Side-chain replacements in a nanobody against a Comamonas isomerase

The target is an FKBP-type peptidyl-prolyl cis-trans isomerase from Comamonas.

Target sequence: MQWASVRAFLWALPSLFLALSGTAAAEVHSNGLIFESLVQGTGPSPTASDVIKVHYRGYFPDSGKEFDSSYARNRPIEFPLGSVIACWQEGTQRMRVGGKARFTCPPSLAYGTRGSGRVIPPNATLSFDVELLGIQGR

Starting nanobody, numbered sequentially along the chain: QVQLQESGGGLVQPGGSLRLSCAASGSTLSNYDVGWYRQVPGKERELVATIFVFPGTFFADSARGRFTISRGNAKNTVYLQMNNLKPEDTAVYYCWSKNVYDDDPDTWGQGTQVTVSS

A model of the two together, with the target as the first chain:
């Protein structure tokens, strides 16, 4: 007489586990880009010719040391996608407006063996947490 | 080869403001990281601020909150806005640039003097 209650209870458990399916593994691409969607966006994806608006945080993944943040300035940035490092060109085109993602950029997709000034050392791997806020005129 | 020319330096009282300009010729700055360094006689050049091609910025602790850096791409120029200047900001300010997409040597301007009199 108690088997019907056990079946109803077990049927509810599968629905609860489906609510946890939002965790996605990072994508490791053949060029060395590591892309991880943190929040899936619902809007359009940028193309190489777009001007996009983002919030971001840039840091060194091995130390966690932040070298820049638009959140710290409370001001998003707007820029033409064709005028940025290769990692950002590829990473942002994999996003949709409203989304957040993490790019881990090998040196070959960032500043290479020379780095940049005293901020980006030679052969640096860089990580960026990027929030795609919009695409100009779309 | 890009060539850099600084301007906007001068004499200012403590608490005052100056806007430095780094005008480029020979190439456009859109593919360049551009920065400002400063040098007091007898000391090494120190980083003040950088504006990157990955479209971010970096500020040294001494500049953070008082200085801003921006691009005027239509004028092929990078600006350093310096507010709330202090006597310790007195230095020669140099513009620096690096083309992100090639191995050419970094380029430096000739410098502009900033003097904050107490």
């Amino acid at each position: 007489m108690q088997w019907a209650s056990v079946r109803a209870f077990l049927w509810a458990l599968p629905s609860l586990f489906l609510a946890l399916s939002g965790t996605a593994a990072a994508e490791v691409h053949s060029n060395g880009l590591i892309f991880e969607s943190l929040v899936q966006g619902t809007g359009p994806s940028p193309t190489a010719s777009d001007v996009i608006k983002v919030h971001y945080r840039g840091y060194f993944p091995d130390s966690g040391k932040e070298f820049d943040s638009s959140y710290a300035r409370n001001r998003p940035i707007e820029f033409p996608l064709g005028s940025v490092i290769a990692c950002w060109q590829e990473g942002t085109q994999r996003m949709r407006v409203g989304g957040k993602a993490r790019f881990t950029c090998p040196p070959s997709l960032a500043y290479g063996t020379r780095g940049s000034g005293r901020v980006i050392p030679p052969n640096a791997t860089l990580s960026f947490d990027v929030e795609l806020l919009g695409i100009q005129g779309r | 080869q890009v060539q850099l020319q600084e301007s906007g330096g001068g004499l200012v009282q403590p608490g005052g403001s100056l806007r430095l300009s780094c005008a480029a010729s020979g190439s456009t700055l859109s593919n360049y990281d551009v920065g400002w360094y400063r040098q007091v006689p007898g000391k090494e050049r120190e980083l003040v601020a950088t504006i990157f091609v990955f479209p971010g910025t970096f500020f040294a602790d001494s500049a953070r909150g008082r200085f801003t850096i921006s691009r005027g791409n239509a004028k092929n120029t990078v600006y350093l806005q310096m507010n709330n200047l202090k006597p310790e900001d007195t230095a020669v300010y140099y513009c620096w640039s690096k083309n992100v997409y090639d191995d050419d040597p970094d380029t430096w301007g000739q410098g502009t003097q900033v003097t904050v009199s107490s």

All structures and binding effects described here are computed, not measured.

The first round replaces V with Y at position 100, in the binder's CDR3, and is predicted to improve binding. Valine rests against the target's Y111 alone. Tyrosine keeps that contact, reaches I85 and A110, and hydrogen-bonds to the target backbone at A86 and A110. A ring tipped with a hydroxyl seems to suit this site, where nonpolar surface lies beside free backbone groups. Y100 is carried forward.

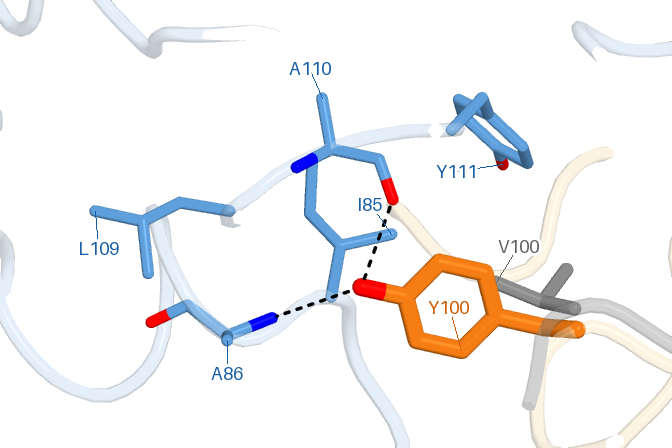
V to Y at position 100, with the old side chain gray, the new one orange, and target residues I85, A86, A110 and Y111 blue. Each close-up shows one of several predicted models, with close polar atoms joined by dashes; the text counts only contacts that most of the models share.

The next round tries Y to W at position 100, and the model makes binding much less likely. No reliable bound arrangement emerges. Tryptophan is bulkier and lacks the hydroxyl, so it may be unable to match tyrosine's fit and hydrogen bonds. Y100 stays.

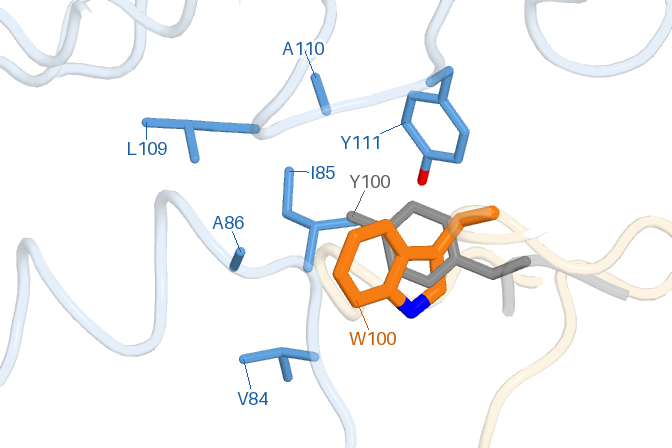
Y to W at position 100, near target residues I85, A86, A110 and Y111.

Replacing W with R at position 96, also in CDR3, is predicted to be severely damaging. Tryptophan lies against the target's S116 and G117, whereas the arginine variant cannot be placed with confidence. A flat ring probably covers these small residues better than a flexible, charged chain, which the target's R114 and R118 might also repel. W96 is retained.

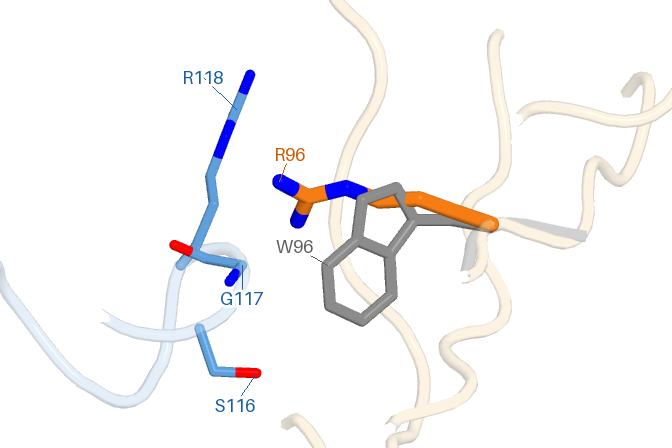
W to R at position 96, overlaid on the earlier pose beside target residues S116, G117 and R118.

In CDR2, P to I at position 55 is predicted to impair binding greatly. Proline sits against a hydrophobic patch formed by the target's I77, F79 and V84; with isoleucine, the complex is uncertain. Both side chains are nonpolar, which suggests that proline's compact shape or its restraint on the loop matters. Proline remains.

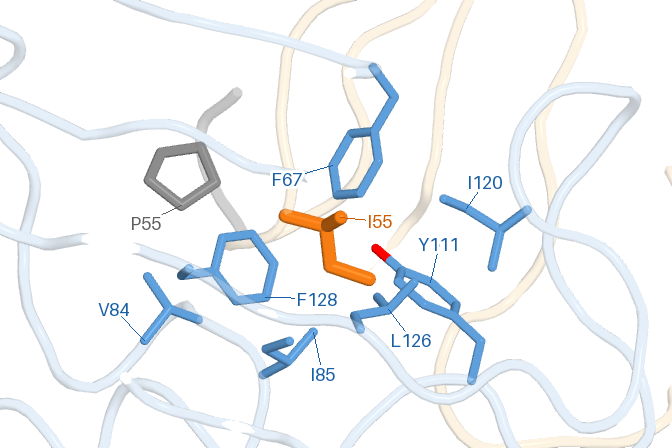
P to I at position 55, overlaid on the earlier pose with target residues F67, V84, I85 and F128.

With F to W at position 59, in CDR2, the nanobody is far less likely to bind, by the model. Phenylalanine has no lasting contact with the target, and the variant yields no dependable complex, so contacts do not explain the result. F59 is kept.

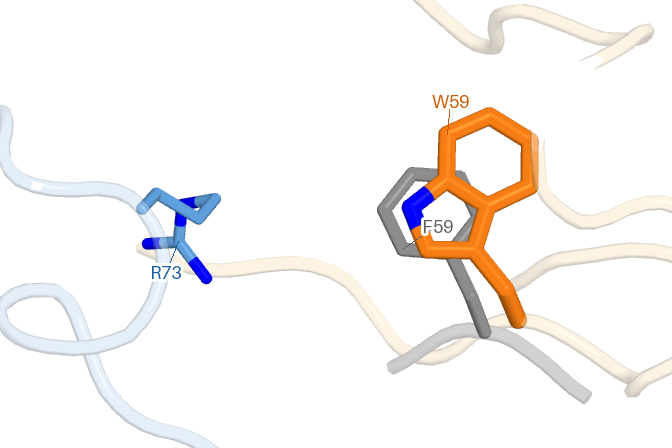
F to W at position 59, with target residue R73.

The replacement of F with V at position 54, in CDR2, is predicted to be highly damaging. Phenylalanine nestles among the target's F67, I85, Y111 and F128, while the valine variant finds no convincing placement. A short, branched side chain presumably leaves much of this aromatic pocket empty. The replacement is dropped.

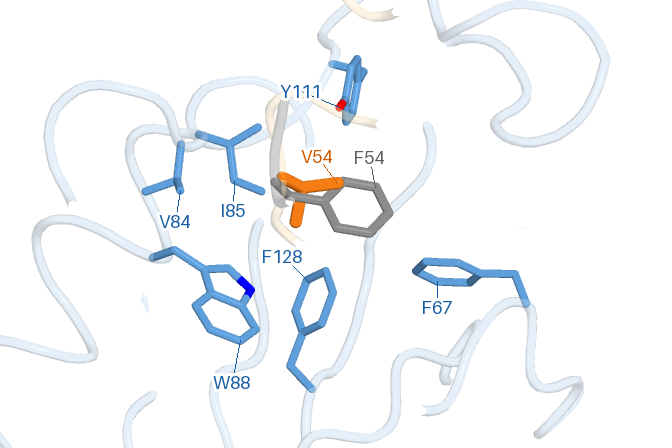
F to V at position 54, among target residues F67, I85, Y111 and F128.

Back in CDR3, Y to I at position 100 is predicted to impair binding. Isoleucine still touches the target's I85 and Y111, but loses the contact with A110 and the hydrogen bonds to the backbone of A86 and A110. Nonpolar contact alone appears to be a poor substitute for tyrosine's reach and hydroxyl, and Y100 stays.

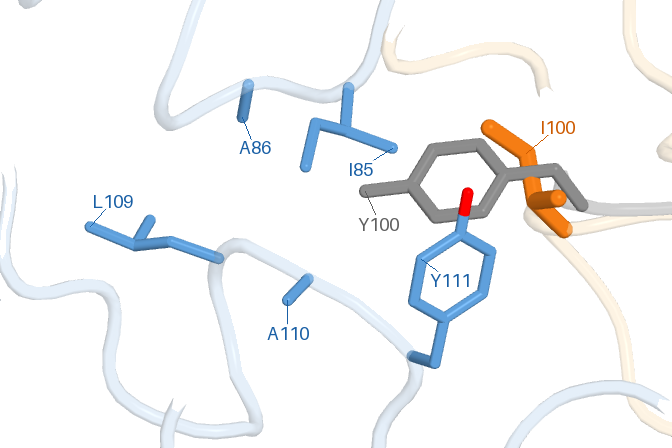
Y to I at position 100, near target residues I85, A86, A110 and Y111.

The following round changes K to Q at position 98, in CDR3, and is predicted to be advantageous. Lysine lies along the target's R114, G115 and S116, with its positive charge close to that of R114. Glutamine still leans on R114 and forms a hydrogen bond to the backbone of G115. The gain plausibly comes from exchanging repulsion for a neutral polar contact. Q98 joins Y100 in the best design so far.

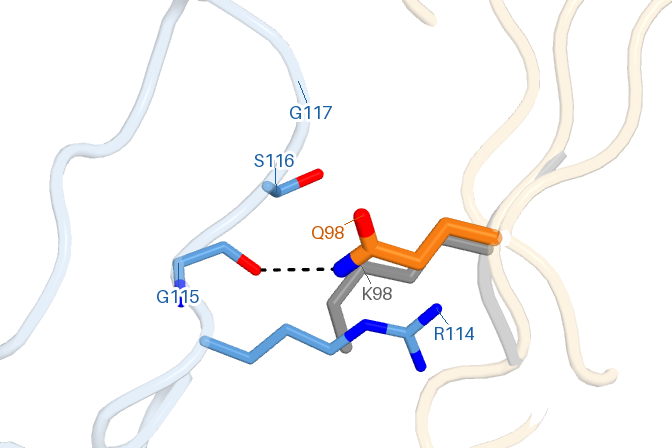
K to Q at position 98, along target residues R114 to G117.

Changing F to L at position 52, in CDR2, makes binding less likely in the model. Phenylalanine presses against the target's V119 and I120; leucine only grazes these, along with Y111 and S116. Elsewhere, binder D33 loses its hydrogen bond to target Y111, and binder Y37 loses its packing and hydrogen bond with target R118. The ring may therefore help seat a wider part of the interface. F52 is retained.

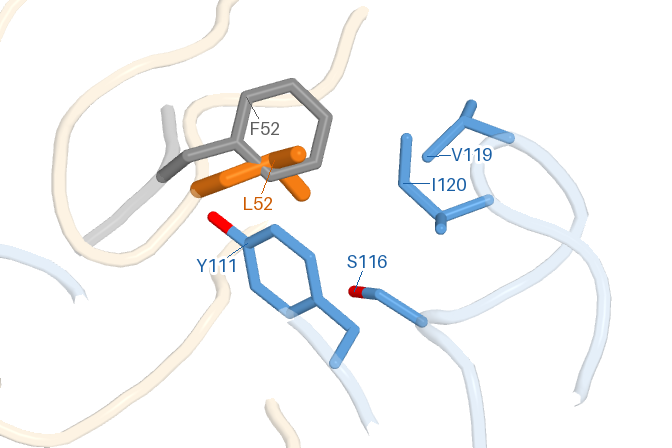
F to L at position 52, with target residues Y111, S116, V119 and I120.

Next, F to M at position 54 is predicted to improve binding. Methionine keeps the ring's contacts with the target's F67, I85, Y111 and F128, and its main chain now hydrogen-bonds to Y111 and to the backbone of I85. Longer than valine and more flexible than phenylalanine, it may fill the pocket while letting the loop settle into a better position. M54 is carried forward.

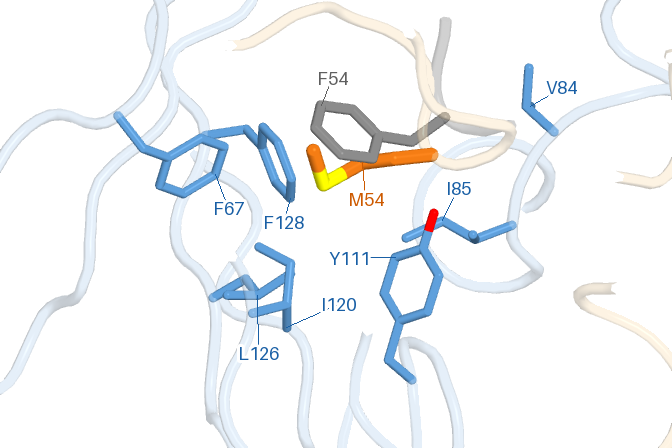
F to M at position 54, among target residues F67, I85, Y111 and F128.

The CDR2 replacement G to F at position 56 is predicted to be damaging. Glycine only brushes the target's Y56, D68 and I77, while phenylalanine lies against Y56, F67, D68 and F128. Binder residues L47, F52 and M54 also gain contacts, with target V119, S116 and V84 respectively. However, binder V53 parts from target V84, and M54 loses both its contact with target F67 and its backbone bond to I85. The added bulk seems to shift the loop at a cost greater than the new contacts repay. Glycine remains.

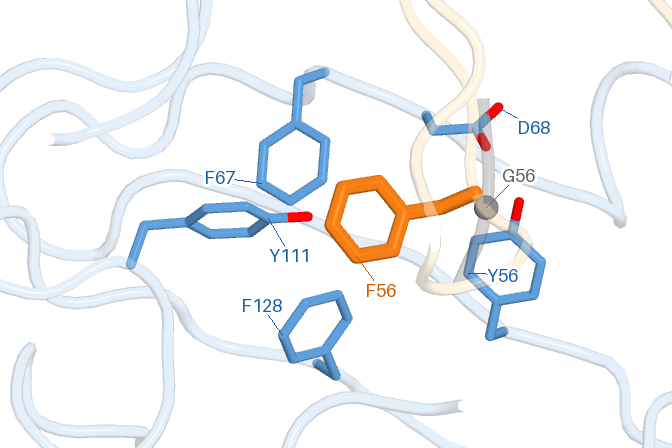
G to F at position 56, with target residues Y56, F67, D68 and F128.

Replacing T with Q at position 50, in CDR2, is predicted to be tolerated, leaving binding about the same. Threonine scarcely reaches the target's V119; glutamine rests on it and hydrogen-bonds to S116. The backbone bond between binder M54 and target I85 disappears, however, which may cancel the gain. The best design so far keeps T50.

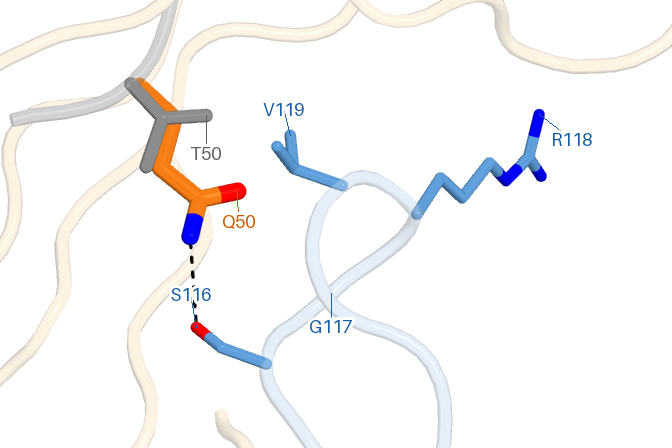
T to Q at position 50, beside target residues S116 to V119.

With T to M at position 57, in CDR2, the design is more likely to bind, by the model. Threonine's side chain hydrogen-bonds to the target's D68 and R73. Methionine gives up those bonds and lies against R73, while the binder's main-chain bond to D68 persists. Arginine has a hydrocarbon stem, and covering it may be worth more than polar bonds for which water competes. M57 is adopted.

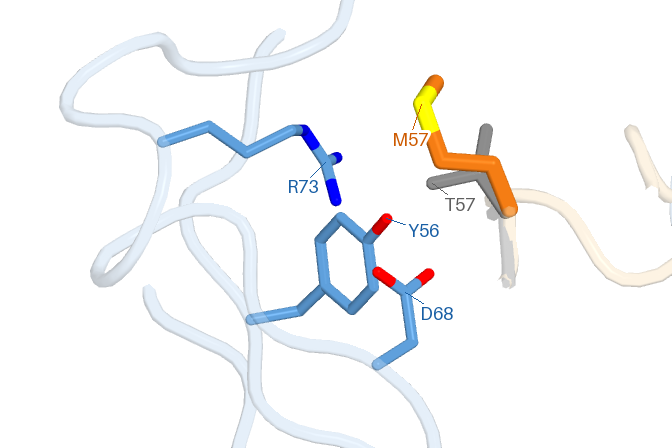
T to M at position 57, with target residues Y56, D68 and R73.

In CDR1, D to G at position 33 is predicted to impair binding severely. Aspartate touches the target's Y111 and hydrogen-bonds to both Y111 and S116; with glycine, the model settles on no trustworthy complex. A carboxylate is a good partner for hydroxyl groups, and its removal probably takes away a polar anchor. D33 stays.

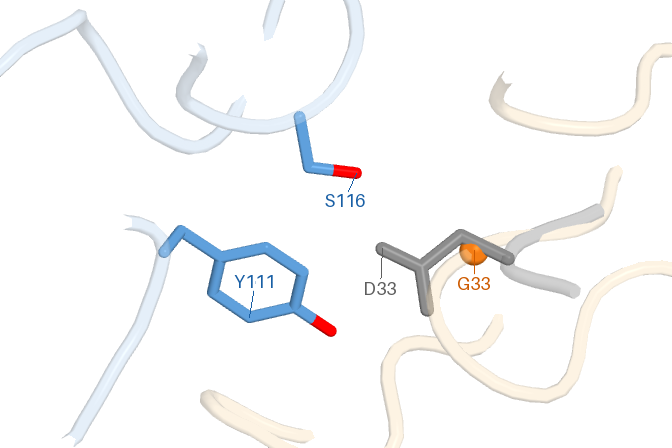
D to G at position 33, overlaid on the earlier pose with target residues Y111 and S116.

Another round tries T to F at position 50, which is predicted to be damaging. Threonine's glancing contact with the target's V119 gives way to a ring set against G117 and V119. At target R114, binder Q98 gains a hydrogen bond and the backbone of binder N99 loses one. These contacts do not clearly explain the decline, though the rigid ring may fit less easily than threonine or glutamine. T50 is kept.

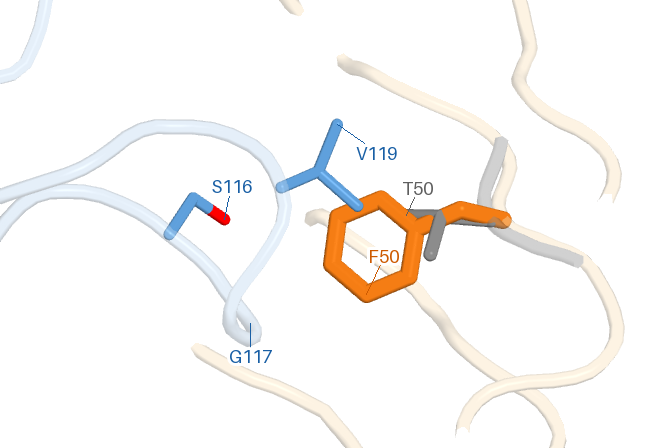
T to F at position 50, beside target residues S116, G117 and V119.

Replacing F with Y at position 52 leaves the nanobody much less likely to bind, by the model. Tyrosine keeps the contact with the target's I120 but loses V119. Although binder M54 now reaches I120, its backbone bond to target I85 is gone, as are the hydrogen bond from binder Y37 to target R118 and the contact of binder F58 with target F67. The hydroxyl is probably hard to accommodate against this nonpolar surface. F52 remains.

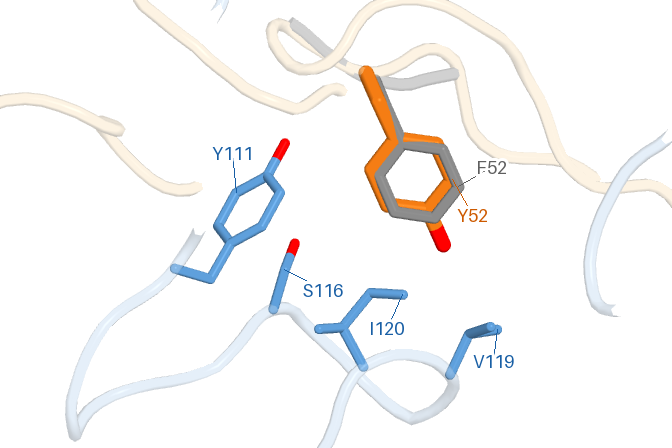
F to Y at position 52, with target residues Y111, S116, V119 and I120.

The best design overall combines F to M at position 54, T to M at position 57, K to Q at position 98 and V to Y at position 100. By the model, it is far more likely to bind than the starting nanobody.

Final sequence: QVQLQESGGGLVQPGGSLRLSCAASGSTLSNYDVGWYRQVPGKERELVATIFVMPGMFFADSARGRFTISRGNAKNTVYLQMNNLKPEDTAVYYCWSQNYYDDDPDTWGQGTQVTVSS

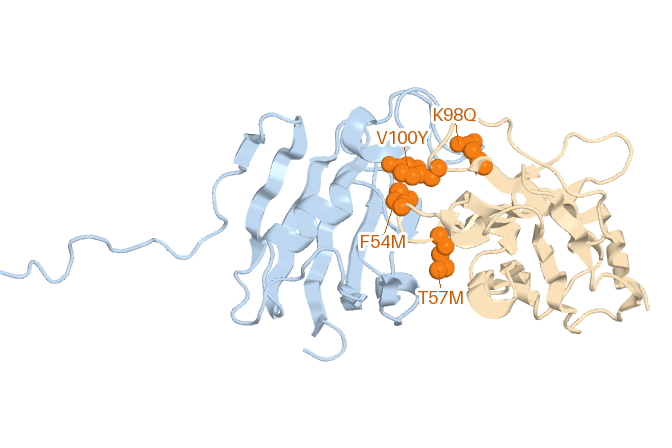
The final complex, with the target pale blue, the binder pale orange and the replaced side chains as orange spheres.

Against this target, the predictions favor a closely fitted, nonpolar CDR2: flexible methionine at position 54 for the aromatic pocket, proline at 55 for the neighboring patch, methionine at 57 along target R73, and phenylalanine at 52 against target V119 and I120. Around this core they favor aspartate at 33 for the target's Y111 and S116, tryptophan at 96 over target G117, neutral glutamine at 98 beside target R114, and tyrosine at 100 for both packing and hydrogen bonding to the target backbone.

They disfavor positive charge at binder positions 96 and 98, short side chains at 33 and 54, added bulk at 56 and 59, and a phenylalanine ring at 50. Even close relatives, such as tyrosine at 52 or tryptophan at 100, fare poorly in the model, and extra contacts are no assurance of better predicted binding when existing backbone hydrogen bonds are lost.